Reading an Interface Residue by Residue: A Minibinder on a Haloacid Dehalogenase

The target here is (S)-2-haloacid dehalogenase from Pseudomonadota, a member of an enzyme family that removes halogens from small organic acids. The binder is a minibinder of 69 residues. The structures and outcomes below are all a prediction model's opinion of the interface; none was measured in a laboratory.

Target sequence: MKTGISAAAWASCSLLSAAAISGGDGAAKIKAIVFDAFPIFDPRPIFGLVKATFPDNPSFGSKWFSKIFAYTWLRTNGNRYVDFPRVIEQALAFTAKDQKVSMTPEQRDQLLGVWQMLKIWPDVAGALDELDRLGVRKAFLSNFTEQMLRANARNSGIEDRFEYLSTDRAGVYKPDPRAYQLGIDHLGVSKNNMAFCAFAAWDAAGASWFGYPTVWVNRLKFAPENLDAAEIVEGQGMETLVDFVENRLRA
Starting binder sequence: SKYRNPDVDVSEEAWDVMDDYYDDLEDWLKNGGSPKELQDILDEYQDTEEYDEDWDVMFVYDGQGDAFR

Predicted structure:
């Protein structure tokens, strides 16, 4: 059997033809998009505040976030779930101790609090307007709790623009397939009609393994992961997501 | 300033914006500022072209984003 990428205007991989499973003119229309938090919410203020708090420890922020992600993976793999605010707090405490940094209760509260004070990236508002014009449903699908997602959405003036799915509802973290299953269960849309919008390459890989058409908004310009994921559409901003959805409508 | 990375190739204007941003954050930390005041600082700088383009390069090059690898 042969599968091929027909006349798609952008990134596609074709070694075979016959079935219209991929490529531009045979690809399924996108009816809904599920988003990680970070293609929408700019995390840089968290790192800014960390750097100002601990200027003599320039790696503190990256170590904190790395520990957060590691804890989400460990707690899912080990079946020892706690919610994301608890992971953030425990990773902060570990990072301060590991870096031999004294942290006052006030500094701790400030660093935890900034996670609810995020704003959207500059290209997001225009992209949301275009997606609304195209008639697609939009939902968060994120490790953030629903409370965290809504707080940042209110802070950004976009609370009424999304439906809200937290992996907390499943008691697991990405890239566990039960996390991605929440999108199917909530929206009632086939995997092939639902795009996943990723920020991190490993999340793009996890969503692709699960079967979502995946757009990786690679704002940080990192290399893709070597995780044998299916084809992932990559770009550096929301234009890539909007173009992907439009191209699927024209097919 | 102590926040500049001499190995990052951005404009002097971008470095000046970064210096002002961190001065405001340090003052806020020192004075025990409110969440509202922090939000005002974040809002002021996140709308600048320098924050968006050159600061993004500095963020990645300075290693802050490595956690997202």
């Amino acid at each position: 059997m042969k599968t091929g990428i027909s006349a798609a205007a952008w990134a596609s991989c074709s070694l075979l033809s016959a079935a219209a499973i991929s490529g531009g003119d045979g690809a399924a229309k996108i009816k809904a998009i599920v988003f990680d938090a970070f293609p929408i919410f700019d995390p840089r203020p968290i790192f800014g505040l960390v750097k100002a708090t601990f200027p003599d420890n320039p790696s503190f922020g990256s170590k904190w976030f790395s520990k957060i992600f590691a804890y989400t993976w460990l707690r899912t793999n080990g079946n020892r779930y706690v919610d994301f605010p608890r992971v953030i707090e425990q990773a902060l405490a570990f990072t301060a101790k590991d870096q031999k940094v004294s942290m006052t209760p006030e500094q701790r509260d400030q660093l935890l609090g900034v996670w609810q004070m995020l704003k959207i990236w500059p290209d997001v508002a225009g992209a949301l307007d275009e997606l609304d014009r195209l008639g697609v449903r939009k939902a968060f699908l994120s490790n953030f709790t629903e409370q965290m997602l809504r707080a940042n959405a209110r802070n950004s003036g976009i609370e009424d623009r999304f439906e809200y799915l937290s992996t907390d509802r499943a008691g697991v973290y990405k890239p566990d397939p039960r996390a991605y299953q929440l999108g199917i269960d909530h929206l009632g849309v086939s995997k092939n009609n639902m795009a996943f919008c990723a920020f991190a390459a490993w999340d793009a890989a996890g969503a692709s393994w699960f079967g979502y058409p995946t757009v990786w908004v690679n704002r940080l310009k990192f290399a893709p992961e070597n995780l044998d994921a299916a084809e992932i559409v990559e770009g550096q901003g929301m234009e890539t997501l909007v173009d992907f959805v439009e191209n699927r409508l024209r097919a | 300033s102590k926040y500049r990375n001499p190995d990052v190739d951005v404009s002097e204007e971008a470095w000046d914006v970064m210096d002002d941003y961190y001065d405001d954050l340090e003052d806020w930390l020192k004075n025990g500022g409110s969440p509202k005041e922090l939000q005002d600082i974040l809002d002021e700088y996140q709308d600048t072209e320098e924050y968006d383009e050159d600061w993004d390069v500095m963020f990645v090059y300075d290693g802050q984003g490595d956690a997202f690898r």

The starting design lay across a largely helical surface of the target. Its first helix placed Tyr22, Leu25, Trp28 and Leu29 along the target's Gly48, Leu49, Lys51, Ala52, Thr53 and Gln110. Its second helix set Leu42 on the target's Pro45, Gln39 on Met117 and Asn155, and Asp43 opposite Lys119. On the third, Asp52 formed a salt bridge with the target's Arg44, and Phe59 lay against Arg44, Phe47 and Leu220. On the fourth, Phe68 sat in a greasy cluster that included the target's Phe38, Pro43, Phe47, Phe65 and Phe69. Near the front of the chain, Tyr3 covered the target's Lys51, Ala52 and Pro55. Each candidate below changed the running best, which at first was this design.

1. The first candidate carried four replacements, L42Q, Q46R, Q64K and D66Y. It was predicted to bind much worse than the starting design, which stayed the running best. Before the change, the binder's Leu42 packed on the target's Pro45, Gln46 lay against Lys119, and Gln64 touched Phe47 and hydrogen-bonded to the backbone of Pro58. The model could not place the new version with confidence, so no new contacts can be read. One plausible factor is L42Q, which put a polar side chain where a nonpolar one had met proline, but the four changes cannot be separated.

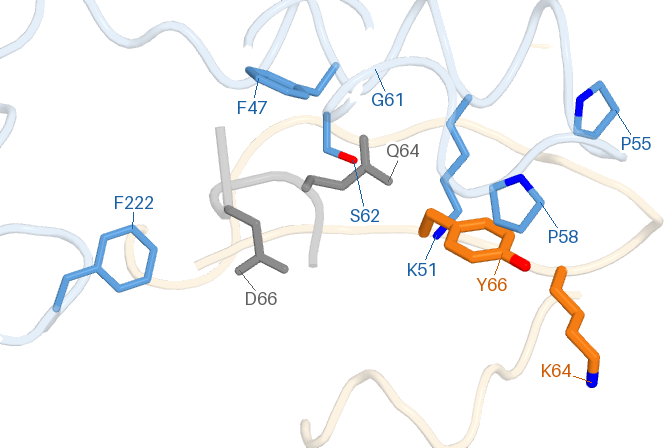
Close-up of Q64K and D66Y, with the variant laid onto the earlier design's pose; the old side chains are gray, the new ones orange, and the target's residues, including Phe47, Pro58 and Phe222, blue. Only one of the repeated predictions is pictured each time, with dashes for its possible hydrogen bonds; the text follows the consensus of the predictions, so the two can differ.

2. The next candidate combined L29F, F59Y and A67Q. It was predicted to bind worse, and the starting design remained the running best. The binder shifted on the target. Phe29 kept Thr53 but exchanged the target's Leu49 and Ala52 for Gln107, Gln110 and Leu111. Tyr59 left Arg44, Phe47 and Leu220 for a slight touch on Lys221 and Phe222, while Gln67 lost Ser62 and Phe65. The longer, polar glutamine probably suited the space beside the target's Phe65 less well than alanine, though the other two changes may have contributed.

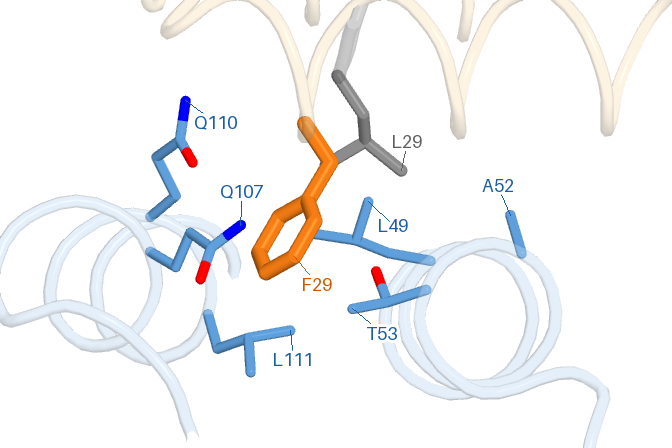
Close-up of L29F, with the target's Leu49, Ala52, Thr53, Gln107, Gln110 and Leu111.

3. Four replacements came together in this candidate: Y3E, Y51D, D52V and D56Y. Binding was predicted to diminish greatly, so the running best was unchanged. In that design the binder's Tyr3 covered the target's Lys51, Ala52 and Pro55, Tyr51 packed on Arg44 and made a hydrogen bond to it through its own backbone, and Asp52 formed a salt bridge with the same arginine. Asp56 had no lasting contact. The variant had no reliable pose. Valine at 52 cannot offer the negative charge that had faced the target's Arg44, which is a likely part of the loss.

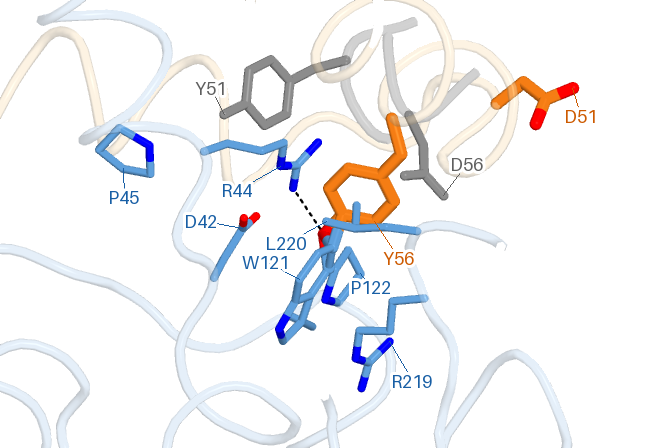
Close-up of D56Y and Y51D, with target residues including Asp42, Arg44, Pro45 and Leu220.

4. This candidate paired L25I with F59L, and it was predicted to bind worse than the running best, which was kept. At position 25, isoleucine held the target's Ala52 and also reached Leu49. At 59, leucine kept Leu220 but gave up Arg44 and Phe47. The binder's Tyr51 gained a hydrogen bond to the target's Asp42. With gains and losses mixed, the contacts do not show which replacement mattered.

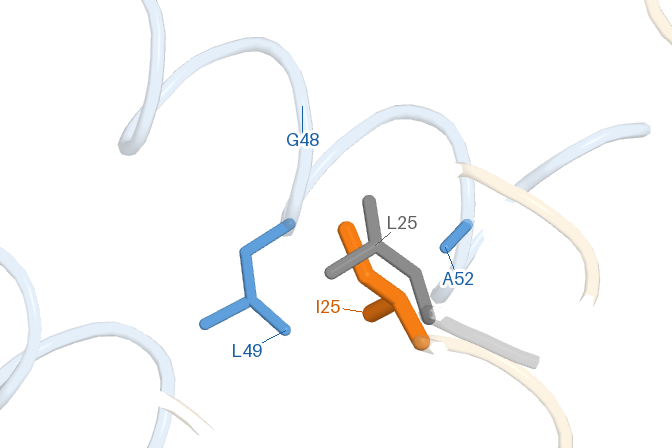
Close-up of L25I, with the target's Gly48, Leu49 and Ala52.

5. Here the replacements were L25V, A67G and F68Y. The candidate was predicted to bind far worse, and the starting design was still the running best. The binder's Leu25 had packed on the target's Ala52, Ala67 on Ser62 and Phe65, and Phe68 on a broad nonpolar cluster including Phe38, Phe47 and Phe69. No trustworthy pose emerged for the variant. Tyrosine's added hydroxyl may have been unwelcome in so greasy a cluster, but the three changes were not tested apart.

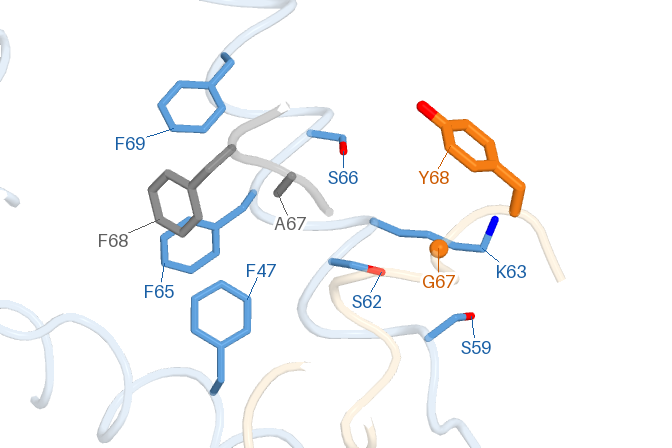
Close-up of F68Y and A67G, with the variant laid onto the earlier design's pose and target residues including Phe47, Ser62, Phe65 and Phe69.

6. Y3E returned in this candidate, now with D66E and R69K. It was predicted to bind worse, and the running best did not change. Glu3 lost the target's Lys51, Ala52 and Pro55, and the neighboring Lys2 of the binder let go of Pro55. The other two sites hardly altered: residue 66 still grazed the target's Phe222, and residue 69 still packed on it. The likeliest reason is that glutamate lacks the aromatic ring with which tyrosine had covered that patch.

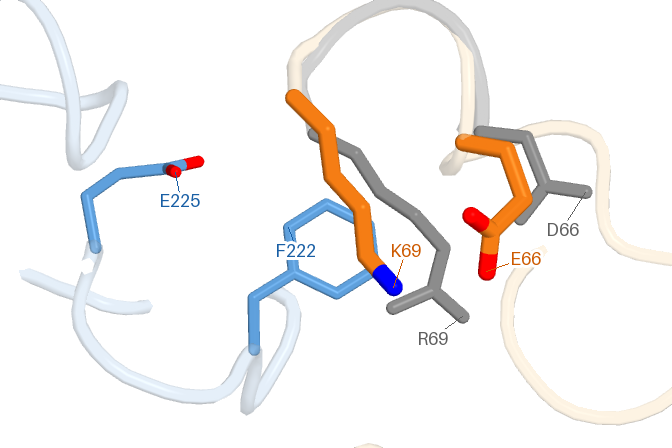
Close-up of R69K and D66E, with the target's Phe222 and Glu225.

7. L25E and Y51N made up the next candidate. Its predicted binding was much worse, leaving the starting design in place. The binder's Leu25 had sat on the target's Ala52, and Tyr51 on Arg44, with a hydrogen bond from its backbone. Neither new residue could be placed confidently. A charged side chain in place of a nonpolar one beside alanine is a reasonable suspect, although Y51N could have added to the harm.

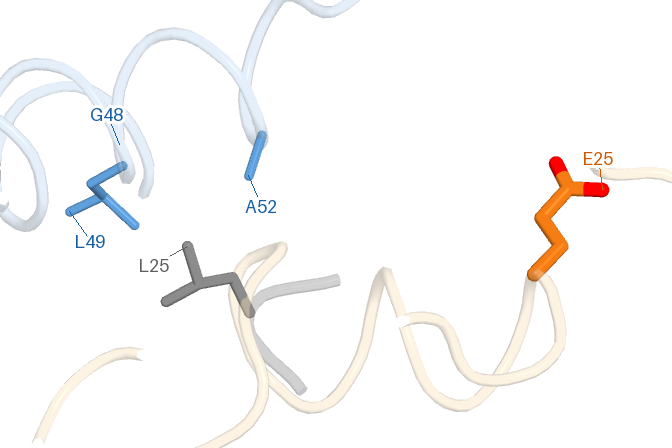
Close-up of L25E, with the variant laid onto the earlier design's pose and the target's Gly48, Leu49 and Ala52.

8. A single replacement, D43N, was predicted to leave binding about the same, and the running best was retained. The binder's Asp43 had formed a salt bridge with the target's Lys119. Asparagine, similar in size but uncharged, lost that bridge yet still packed on the lysine. This remaining contact may explain why so little changed.

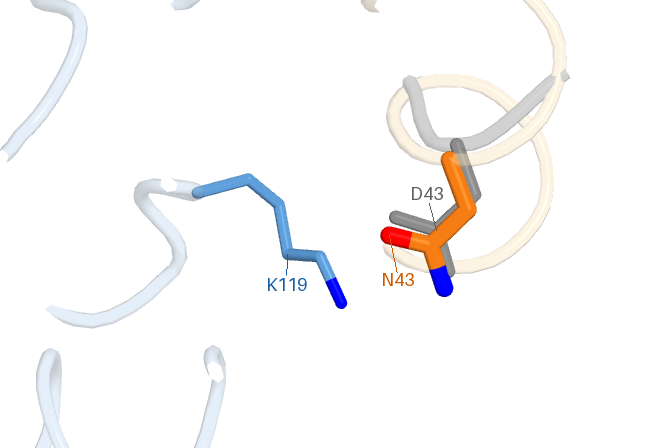
Close-up of D43N, with the target's Lys119.

9. Another single replacement, F59D, was predicted to boost binding, and it became the new running best. The result is surprising from the contacts at the site itself: Phe59 had packed on the target's Arg44, Phe47 and Leu220, whereas Asp59 held nothing steadily. Elsewhere, the binder's Leu25 and Leu38 both reached the target's Leu49, and Tyr51 gained a hydrogen bond to Asp42, while Phe68 lost Leu220. These small shifts accompany the gain but do not clearly explain it.

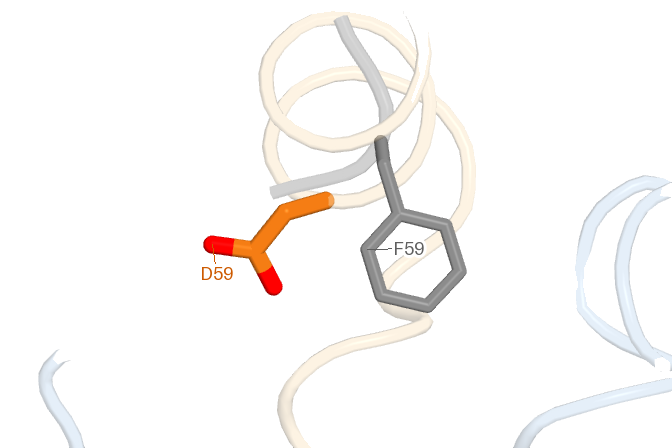
Close-up of F59D, with the old binder laid onto the new pose; no target residue is close enough to be drawn.

10. Q39T was tested alone on the Asp59 design. It was predicted to bind far worse, so that design stayed the running best. The binder's Gln39 had packed on the target's Met117, hydrogen-bonded to that residue's backbone, and hydrogen-bonded to Asn155. Thr39 kept only the bond to Asn155. Threonine is shorter, which probably left it unable to serve both neighbors. New contacts elsewhere, such as the binder's Pro35 on Met117, did not make up for this in the prediction.

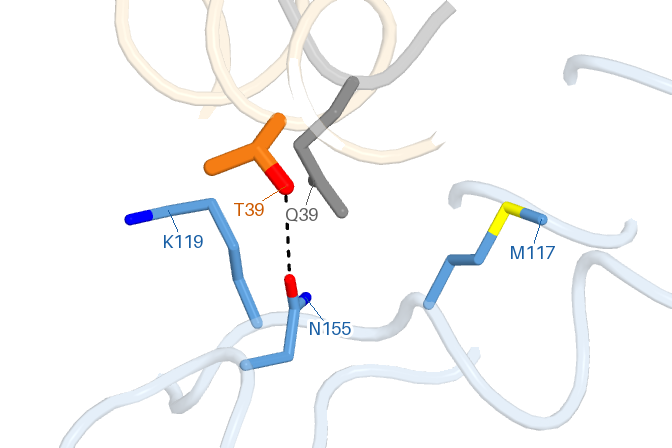
Close-up of Q39T, with the target's Met117, Lys119 and Asn155.

11. This candidate joined L42F to Q64Y. It was predicted to bind better and replaced the running best. Phe42 kept the target's Pro45 and added Val114 and Met117. Tyr64 stayed on Phe47 and Gly61 but gave up glutamine's hydrogen bonds to the backbone of Pro58 and Ser62. The larger aromatic ring at 42 probably helped by covering more nonpolar surface, though the pair was judged only as a pair.

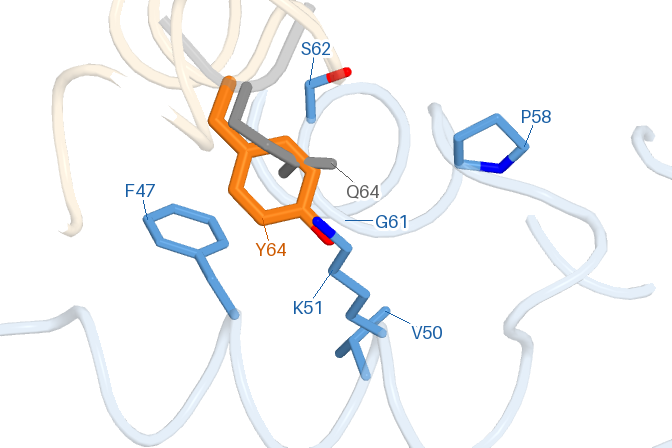
Close-up of Q64Y, with target residues including Phe47, Pro58, Gly61 and Ser62.

12. Y22F, D54Y and R69Q were added together, and the candidate was predicted to bind better, making it the running best. Phe22 held the target's Gly48 and Lys51 but lost Ala52. Tyr54 made only a faint contact with Lys51, and Gln69 packed on Phe222 as arginine had. The binder's Gln46 gained a hydrogen bond to the target's Asp42, while Tyr51 lost its own to that residue. These modest exchanges do not reveal where the gain came from.

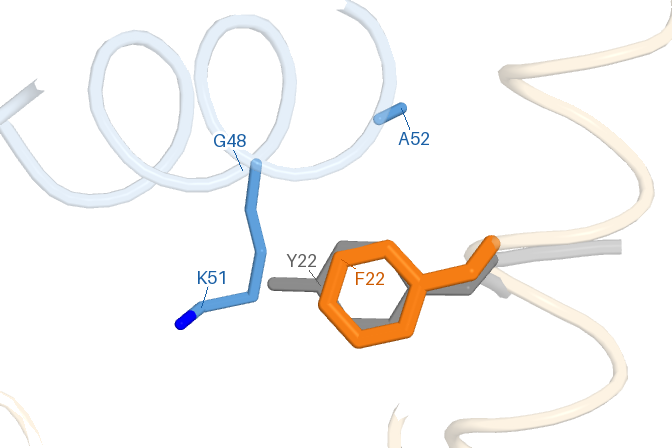
Close-up of Y22F, with the target's Gly48, Lys51 and Ala52.

13. Four replacements followed: N5D, P35R, D56E and D59F, the last restoring the original phenylalanine. The candidate was predicted to bind better and was carried forward as the running best. Arg35 now packed on the target's Met117, Glu56 formed a salt bridge with Lys221, and Phe59 lay on Phe47 and Leu220. Asp5 touched nothing steadily. The binder's Asp62 lost its salt bridge with the target's Lys51. The new pairing of opposite charges at 56 is a plausible contributor, but the set was not divided.

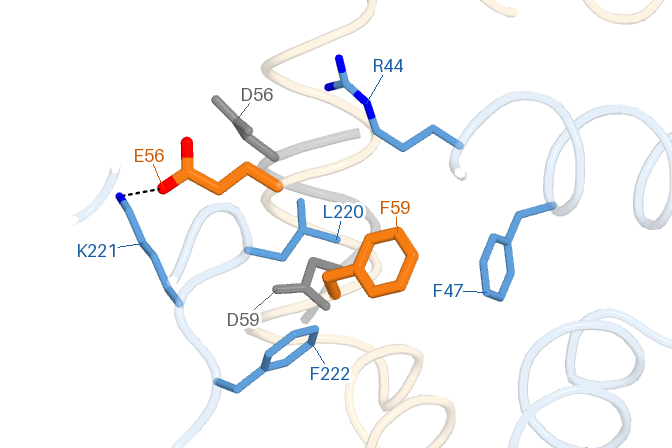
Close-up of D59F and D56E, with the target's Arg44, Phe47, Leu220, Lys221 and Phe222.

14. The replacements R35K, F42Y, Y51E and E56R formed the next candidate, which was predicted to bind worse; the running best held. Lys35 kept the target's Met117 and gained a hydrogen bond to Asn155. Tyr42 kept Pro45 but traded Val114 for Lys119. Glu51 lost Arg44, and Arg56 barely met Lys221 where glutamate had formed a salt bridge. Setting a positive charge near the target's lysine at 56 likely hurt, without ruling out the other changes.

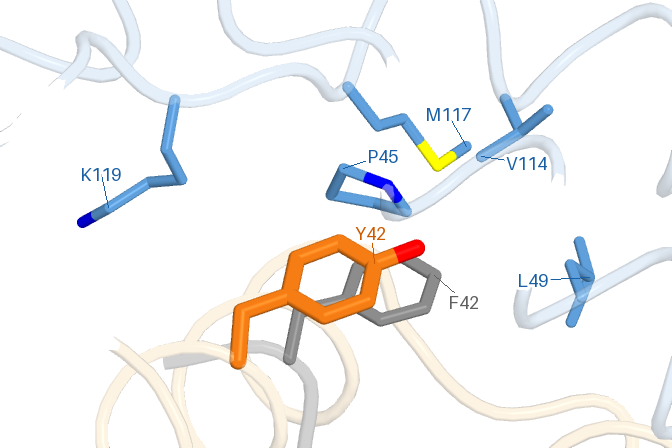
Close-up of F42Y, with the target's Pro45, Leu49, Val114, Met117 and Lys119.

15. W28Y, tested alone, was predicted neither to boost nor to diminish binding noticeably, and the running best was kept. The binder's Trp28 had packed on the target's Gln110; Tyr28 only brushed it. Since both residues are aromatic and the original contact was confined to one target residue, the small effect is not surprising.

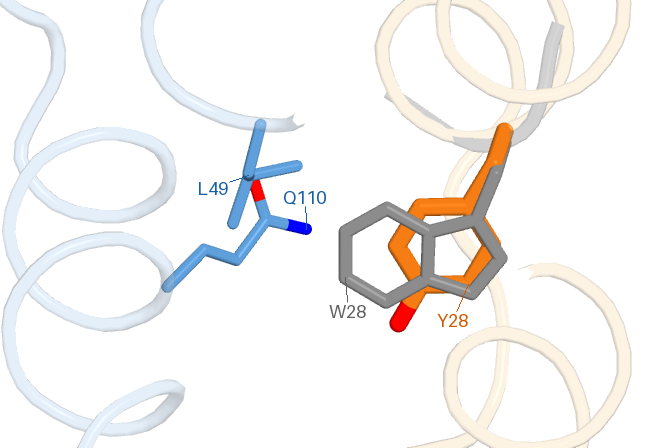
Close-up of W28Y, with the target's Leu49 and Gln110.

16. K2L, D52Q and D66M were combined in a candidate predicted to bind worse, so the running best stood. Leu2 lost the target's Pro55, and the binder's Tyr3 lost Lys51, Ala52 and Pro55. Gln52 replaced the salt bridge to Arg44 with a hydrogen bond. Met66 still only grazed Ser66 of the target. Removing the negative charge opposite Arg44 probably weakened that pairing, but the loss around Tyr3 may matter as much.

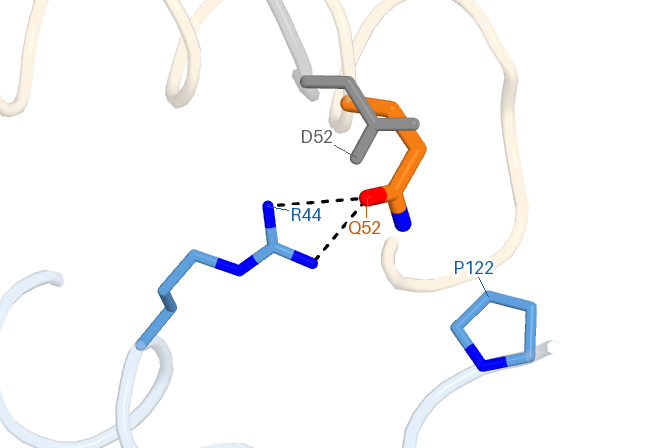
Close-up of D52Q, with the target's Arg44 and Pro122.

17. The replacements G32Y, Y54W and F59V were predicted, as a set, to diminish binding, and the running best was not displaced. Tyr32 packed on the target's Glu106 and Trp54 on Lys51, both apparent gains. Val59, however, kept Leu220 but lost Phe47, and the binder's Val60 and Tyr64 lost Lys221 and Pro58 respectively. Valine's smaller side chain may have covered too little here, though the three effects remain tangled.

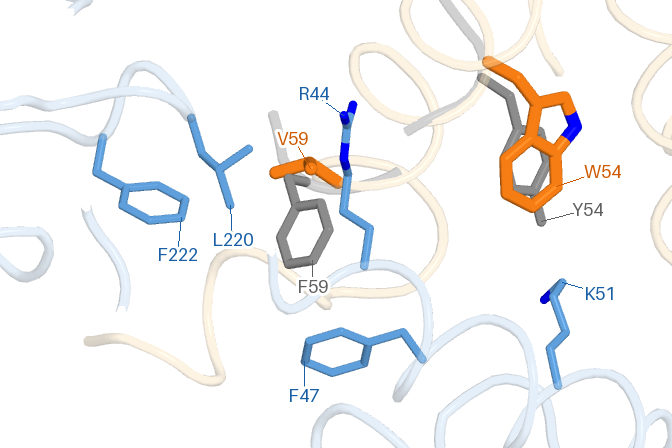
Close-up of F59V and Y54W, with the target's Arg44, Phe47, Lys51, Leu220 and Phe222.

The overall best was therefore the candidate from paragraph 13, predicted to bind far better than the starting design. It differs from the start by N5D, Y22F, P35R, L42F, D54Y, D56E, Q64Y and R69Q.

Sequence of the best design: SKYRDPDVDVSEEAWDVMDDYFDDLEDWLKNGGSRKELQDIFDEYQDTEEYDEYWEVMFVYDGYGDAFQ

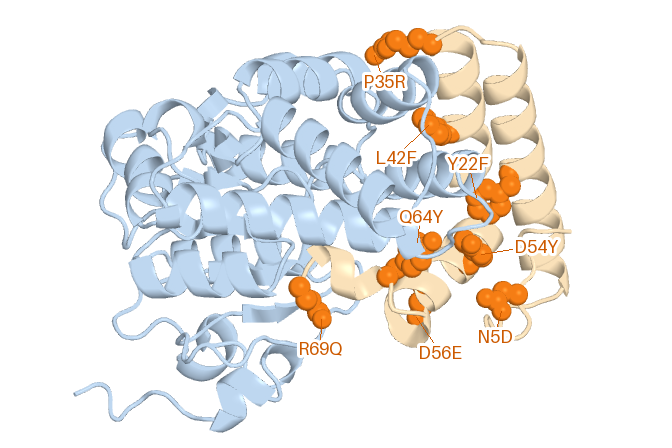
The whole final complex, with the target pale blue, the binder pale orange, and the side chains that differ from the start shown as orange spheres.

What does this target want from a binder? The predictions favor nonpolar and aromatic side chains over its greasy surface, framed by negative charges facing its basic residues. The clearest single lesson is Gln39, which serves the target's Met117 and Asn155 together; shortening it to threonine was costly. Phenylalanine at 42 suits Pro45 and Val114, and tyrosine at 64 suits Phe47 and Pro58, though both arrived together. Tyr3, Leu25, Ala67 and Phe68 are best kept, since every set that changed them was predicted to do worse, although none was changed alone.

For charge, the predictions favor aspartate at 52 facing the target's Arg44 and glutamate at 56 facing Lys221, again with support only from combined changes. At 43, aspartate and asparagine looked equivalent opposite Lys119, and at 28 tryptophan and tyrosine did too. Position 59 remains unsettled: aspartate helped when tested alone, yet phenylalanine returned in a later set that also improved. The habits to avoid are positive charges near the target's lysines, charged residues in place of nonpolar ones such as Leu25, and the assumption that more contacts always mean better predicted binding.